Engineer: What is the target, and where is the site?

Analyst: It is a DUF35 domain-containing protein, or possibly one domain of it, from a Candidatus Bathyarchaeota archaeon. The site spans an N-terminal helix, several strands and nearby loops.

Engineer: The target sequence is MSEYLVSKFWEGVNNEELNGCECTSCGKLMLPARIICPSCGSRDLTDKGYKGTGTVKTKTKIHVPLPRFQSISPHGVGIIDLDEGVSISGLLLDDPEIGDRVKAVYLEDGEKKLLAFKPT

The starting design, a 72-residue minibinder, is SLFAFYYQAGALNLLLAQQGFEVFDIKVPESKKEMKKEEKKFKRKLKKLIKETDDDDIEGNAWQNLHMIDNQ

Predicted starting complex, target first:
Amino acid sequence: MSEYLVSKFWEGVNNEELNGCECTSCGKLMLPARIICPSCGSRDLTDKGYKGTGTVKTKTKIHVPLPRFQSISPHGVGIIDLDEGVSISGLLLDDPEIGDRVKAVYLEDGEKKLLAFKPT
Amino acid sequence: SLFAFYYQAGALNLLLAQQGFEVFDIKVPESKKEMKKEEKKFKRKLKKLIKETDDDDIEGNAWQNLHMIDNQ
């Protein structure tokens, strides 16, 4: 059941969308979507799309070992506080600092996409 | 792919740090076999994190990472 909801999140990323849900009983926002609201226990959840704008909450640096990947330039992974009030992880482009404004971008990875963020 | 591996490893370490758990020393995989071996370690740690965390954002992100490993 939760595997189905997680699959729908990555399908959304492949379509350049950040899709989660909102509890209609208490207003709790979720990313990714859940079956049951963790705040109030309601199963009355509706789809919610997120804009992908936010601020860097935390980050770590990743050293890319192959020269051809350095030209594409993900330099780390971060957790982003989205403006709507949920957080999500993604690759970081151009090495933003904690507190910097960022926007979601979607990197090609074969026939799939990866979620990344770059400075605005 | 290598980008997916780094996403998985970096995201896991950030989630572990947020939970107060010890983080991995992320090593560059030298082969596809070694990459899959490391991904199995990530899966075990993600499952433990999902079971032990009280933080909804950590749990949700851990599920996303776990699914990414299973389907990549």

Analyst: It docks mainly through its first and third helices. All structures and binding effects here come from computation, not measurement.

Engineer: What do the mutations asparagine 61 to histidine and methionine 68 to tryptophan do?

Analyst: The binder's Asn61 grazes target residues Ser87 to Ser89, while Met68 rests on the target's Trp10 and Leu114. The variant is expected to be a much weaker binder. No reliable pose emerges; either larger side chain might crowd the third helix.

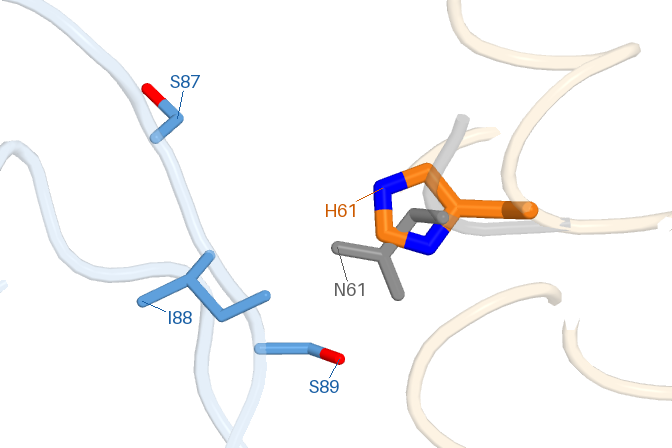
Asparagine 61 to histidine by target Ser87, Ile88 and Ser89, with the old side chain gray, the new orange and the target blue. The close-ups each come from a single predicted structure, whose polar contacts are dashed; the description keeps to bonds found in a majority of the models.

Engineer: And leucine 14 to tryptophan, glutamine 18 to glutamate and aspartate 57 to glycine?

Analyst: Leu14 lies against target Lys59, Thr60 and Val77 to Ile79; Gln18 meets Ile79, and Asp57 skims Ser87. Much weaker binding is expected, with no dependable docking. Tryptophan may overfill leucine's place, and glycine can loosen a helix.

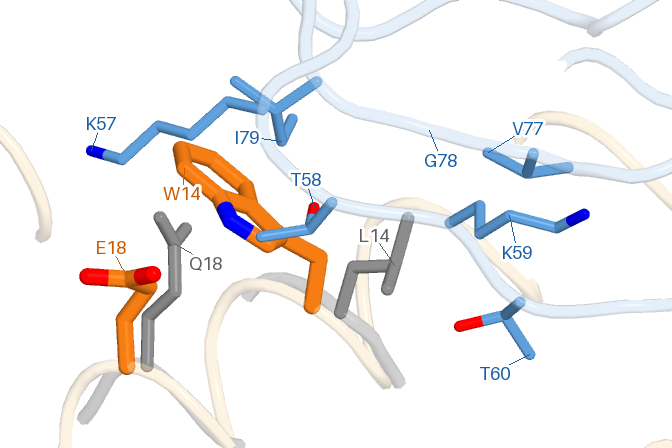
Leucine 14 to tryptophan and glutamine 18 to glutamate near target Thr60, Val77 and Ile79.

Engineer: How about serine 1 to histidine, glycine 60 to aspartate and asparagine 71 to aspartate?

Analyst: Ser1 hydrogen-bonds to target Asp109, Gly60 brushes Pro32, and Asn71 has a backbone hydrogen bond with Lys112. This too is expected to bind far more weakly. Its placement is uncertain, so contacts cannot explain why.

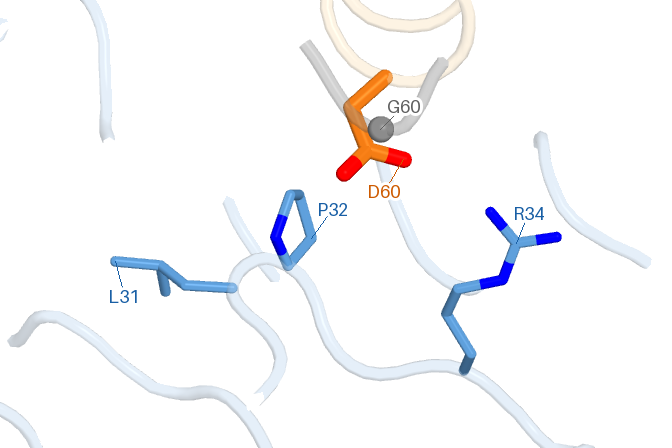
Glycine 60 to aspartate near target Leu31, Pro32 and Arg34.

Engineer: Alanine 11 to tyrosine with glutamine 64 to phenylalanine?

Analyst: Ala11 lightly touches target Val77 and Ser89. Gln64 leans on target Phe9, with a backbone hydrogen bond to Trp10. The expectation is a much weaker binder, lacking a trustworthy pose. Either ring may be too bulky.

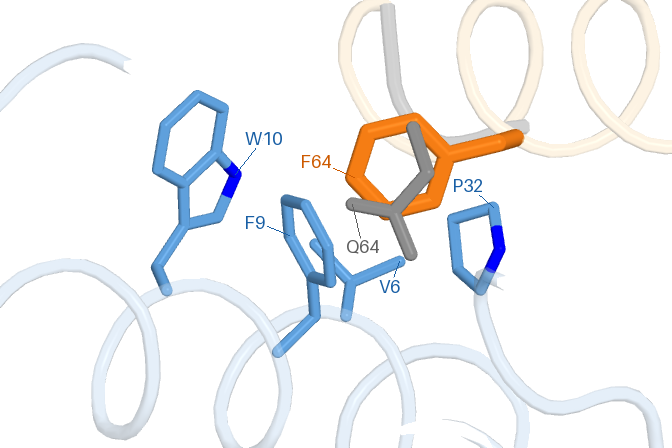
Glutamine 64 to phenylalanine near target Phe9, Trp10 and Pro32.

Engineer: What about methionine 68 to serine alone?

Analyst: That replaces the side chain on target Trp10 and Leu114. The variant is expected to be a stronger binder and becomes the incumbent. Ser68 retains only Trp10. Perhaps a small residue lets the helix settle, which would also fit the tryptophan variant's result.

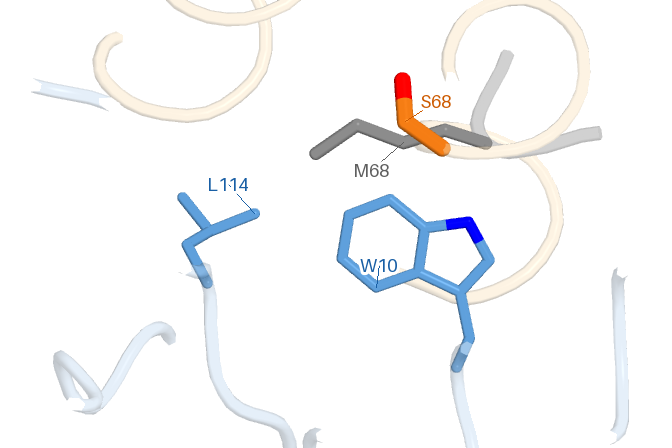
Methionine 68 to serine beside target Trp10 and Leu114.

Engineer: On that incumbent, phenylalanine 3 to asparagine, histidine 67 to lysine and asparagine 71 to glycine?

Analyst: Phe3 sits on target Pro74, His67 on Glu3 and Val6, and Asn71 on Trp10, with its bond to Lys112. Expected binding is far weaker. Asn3 still meets Pro74, Lys67 contacts Val6, Ser7 and Trp10, and Gly71 only grazes Lys112. Losing nonpolar surface or the hydrogen bond could each be costly.

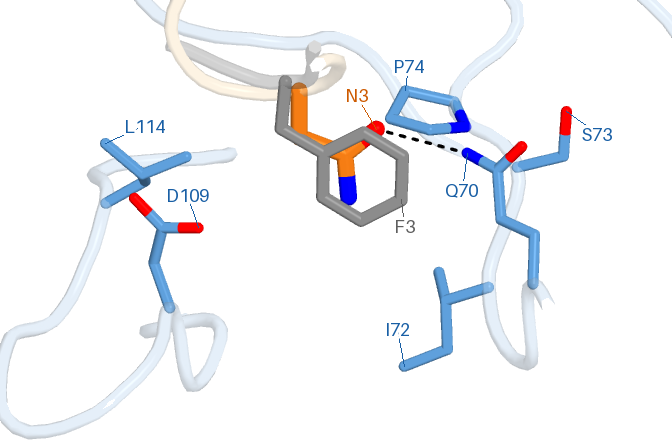
Phenylalanine 3 to asparagine near target Pro74 and Leu114.

Engineer: Phenylalanine 3 to tyrosine plus glycine 60 to tyrosine?

Analyst: Phe3 contacts target Pro74, and Gly60 just reaches Leu31, Pro32 and Arg34. A much weaker binder is expected, and docking is unresolved. Both variants adding a side chain at binder position 60 fare badly, hinting at limited room, though neither isolates it.

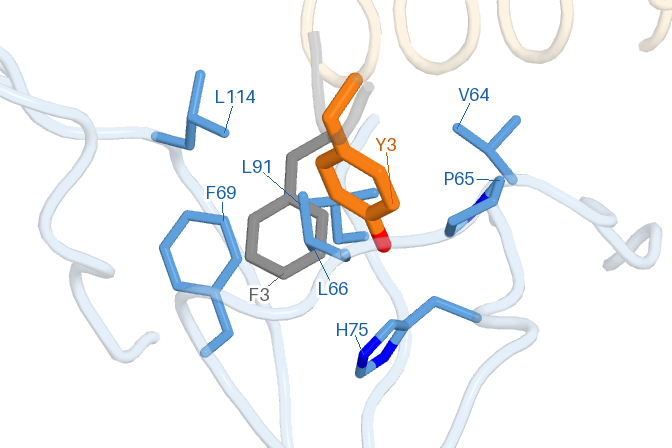
Phenylalanine 3 to tyrosine near target Pro65, Phe69 and Leu114.

Engineer: And phenylalanine 3 to leucine with glutamine 64 to leucine?

Analyst: Phe3 rests on target Pro74; Gln64 touches Phe9, Trp10 and Pro32. This pair is expected to give a stronger binder and is carried forward. Leu3 reaches both Pro74 and Leu114. Leu64 keeps Phe9, Pro32 and the backbone bond to Trp10. Moderate nonpolar side chains plausibly suit these greasy patches, but the credit cannot be divided.

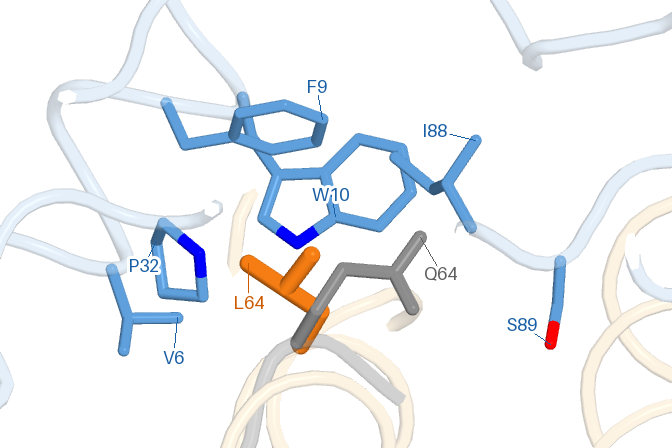
Glutamine 64 to leucine near target Phe9, Trp10 and Pro32.

Engineer: What does aspartate 56 to leucine do?

Analyst: Asp56 has a salt bridge to target Lys28, a backbone hydrogen bond with Arg34 and contact with Pro38. The variant is expected to bind about as well, so the incumbent stays. Leu56 keeps only Pro38, suggesting those polar links add little, perhaps because water competes for them.

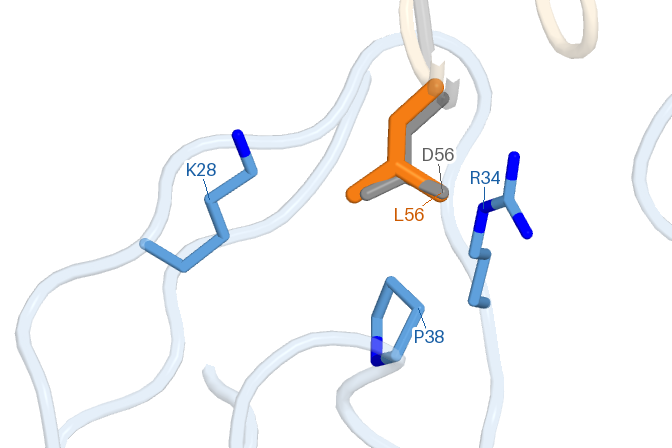
Aspartate 56 to leucine near target Lys28, Arg34 and Pro38.

Engineer: And that same mutation with glycine 10 to arginine?

Analyst: Asp56 starts with the same partners, and the binder's Gly10 skims target Thr60 and Val77. Now a far weaker binder is expected, with no credible pose. Since Leu56 alone is neutral, arginine is the likely cause, probably lacking room against the strands.

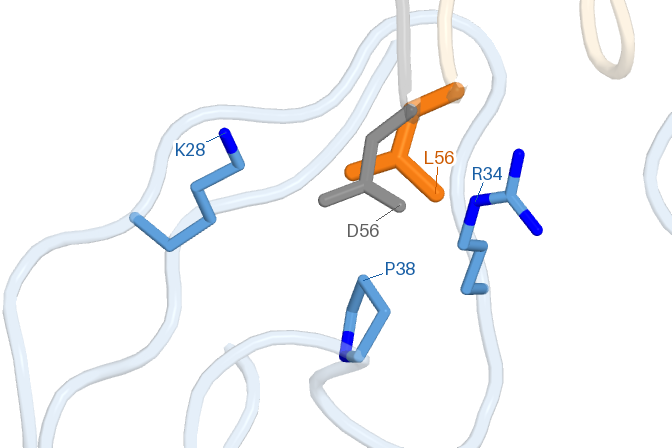
Aspartate 56 to leucine beside target Lys28, Arg34 and Pro38.

Engineer: Alanine 11 to leucine and glutamine 18 to aspartate?

Analyst: Ala11 brushes target Val77 and Ser89, and Gln18 lies on Ile79. The variant is expected to bind much more weakly. Leu11 presses on Val77, Ser89 and Gly90, while Asp18 has no lasting contact. The binder's Asn61 loses a hydrogen bond to target Ser87's backbone, so leucine may wedge the surfaces apart.

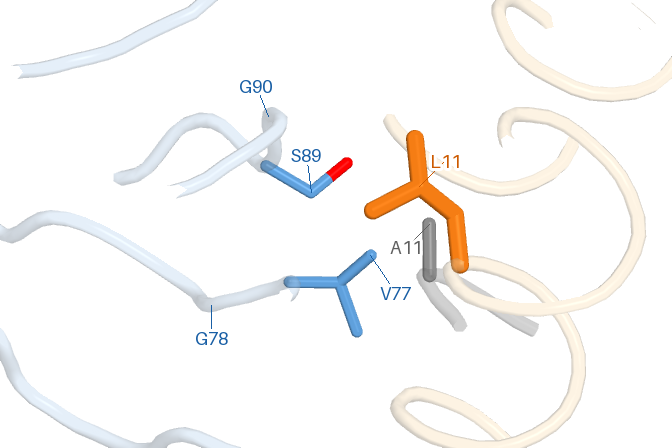
Alanine 11 to leucine near target Val77, Ser89 and Gly90.

Engineer: How about aspartate 56 to tryptophan with asparagine 71 to methionine?

Analyst: Asp56 engages target Lys28, Arg34 and Pro38; Asn71 touches Ser7 and Trp10 and bonds to Lys112. Expected strength is essentially unchanged, and the incumbent remains. Trp56 trades the salt bridge for contact extending to Ser39, and Met71 keeps only Trp10. Both positions seem tolerant, unless their effects cancel.

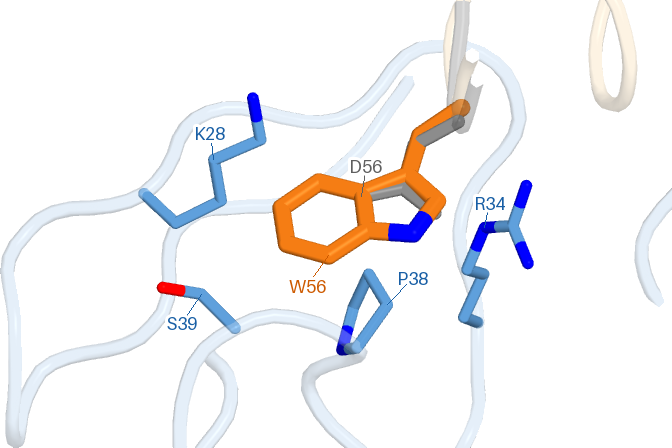
Aspartate 56 to tryptophan near target Lys28, Pro38 and Ser39.

Engineer: Leucine 15 to isoleucine, leucine 64 to arginine and glutamine 72 to tryptophan?

Analyst: Leu15 grazes target Ile79, Leu64 sits on Phe9 and Pro32, and Gln72 bonds to Lys112. This is expected to be a much weaker binder. Ile15 loses contact, while Arg64 adds Ile88 and a bond to Leu31's backbone, and Trp72 adds Trp10, Leu114 and Asp109. Burying arginine's charge may outweigh those gains, and the binder's Asn61 again loses its Ser87 bond.

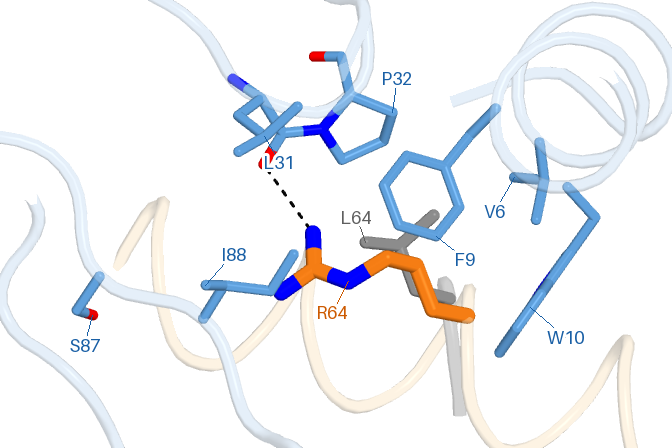
Leucine 64 to arginine near target Phe9, Leu31, Pro32 and Ile88.

Engineer: Leucine 2 to tyrosine, alanine 4 to phenylalanine and glutamate 59 to tryptophan?

Analyst: Leu2 touches target Phe69, Ala4 touches Leu114, and Glu59 forms a salt bridge with Arg34. Far weaker binding is expected. Tyr2 moves to Leu66, Phe4 adds Trp10, and Trp59 merely leans on Arg34. The binder shifts and its Leu64 loses the bond to target Trp10, possibly displaced by the added bulk.

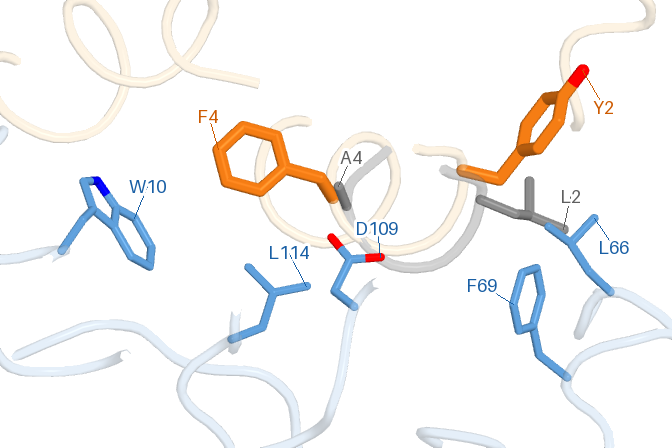
Alanine 4 to phenylalanine and leucine 2 to tyrosine near target Trp10, Leu66, Phe69 and Leu114.

Engineer: Glutamine 18 to alanine, valine 28 to glutamate and aspartate 56 to glutamate?

Analyst: Gln18 contacts target Ile79, the loop residue Val28 has no stable partner, and Asp56 engages Lys28, Arg34 and Pro38. A stronger binder is expected, making this the incumbent. Ala18 leaves Ile79, Glu28 grazes Pro65, and Glu56 keeps Arg34 and Pro38 but not Lys28. Contacts do not explain the gain; alanine and glutamate may stabilize the helices.

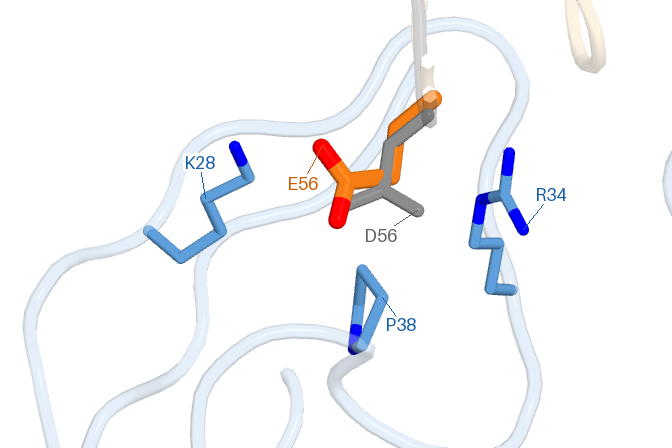
Aspartate 56 to glutamate near target Lys28, Arg34 and Pro38.

Engineer: Leucine 14 to alanine with histidine 67 to glutamate?

Analyst: Leu14 covers target Thr58 to Thr60 and Val77 to Ile79; His67 lies on Val6, Ser7 and Trp10. The variant is expected to be a weaker binder. Glu67 keeps those partners, but Ala14 reaches only Ile79, and the binder's Leu3 and Tyr7 lose contacts too. The first helix seems to have lost an anchor.

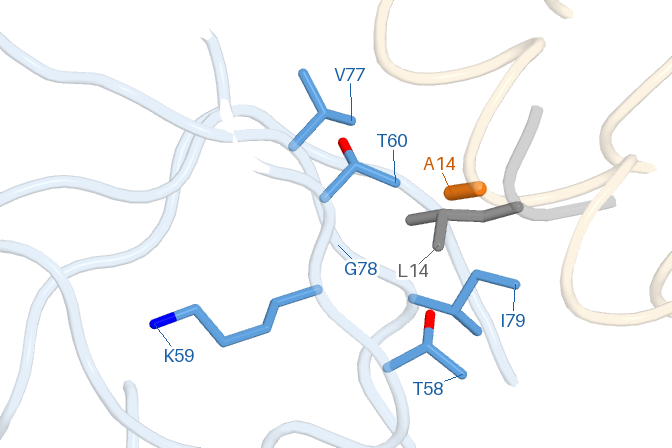
Leucine 14 to alanine near target Thr60, Val77 and Ile79.

Engineer: Glutamate 59 to glutamine and histidine 67 to glutamine?

Analyst: Glu59 pairs with target Arg34, and His67 meets Val6, Ser7 and Trp10. Expected binding is weaker. Gln59 offers only a neutral hydrogen bond to Arg34, and Gln67 loses Ser7. The missing charge or the missing ring could be responsible.

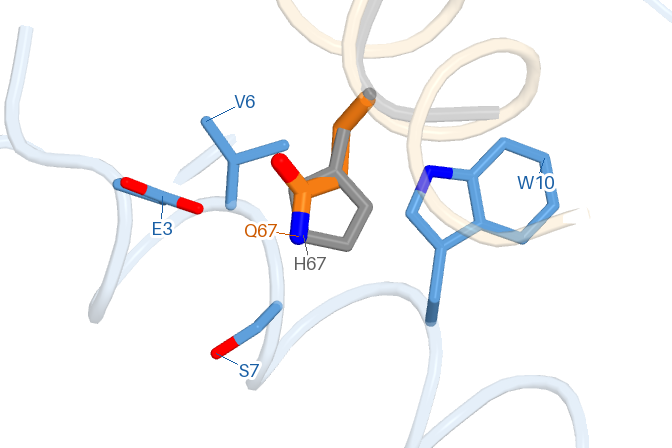
Histidine 67 to glutamine near target Val6, Ser7 and Trp10.

Engineer: Which design is best overall?

Analyst: The one combining Leu3, Ala18, Glu28, Glu56, Leu64 and Ser68. It has a confidently predicted interface and is expected to be a much stronger binder than the start.

Its sequence is SLLAFYYQAGALNLLLAAQGFEVFDIKEPESKKEMKKEEKKFKRKLKKLIKETDDEDIEGNAWLNLHSIDNQ

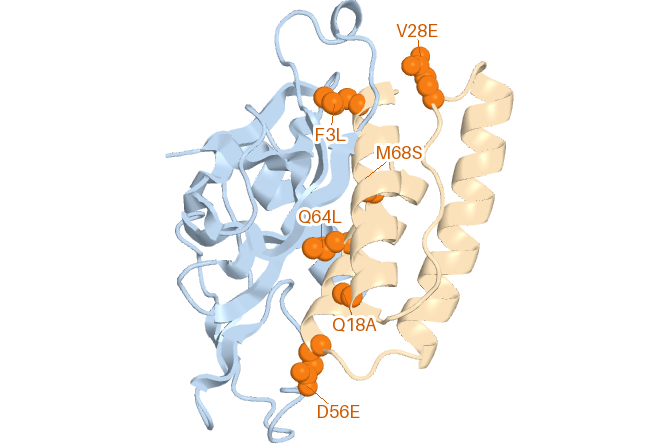
The whole final complex, target pale blue and binder pale orange, with side chains that differ from the start as orange spheres.

Engineer: So what does this target want?

Analyst: The predictions favor moderate nonpolar side chains: the binder's Leu3 on target Pro74 and Leu114, Leu14 across the strands, and Leu64 on Phe9 and Pro32. The binder's Tyr7, never varied, lies on target Trp10 and Ser89 to Leu91. They also favor retaining Glu59 opposite target Arg34, Asn61 bonded to the strand backbone, and His67 against the target's helix, though none is tested alone.

Binder position 56 accepts varied chemistry, while small residues appear to suit 68 and 10, and probably 4, 11 and 60. The predictions argue against bulk at those tight spots, arginine at 64 and shrinking Leu14. Extra contacts alone do not make a stronger predicted binder.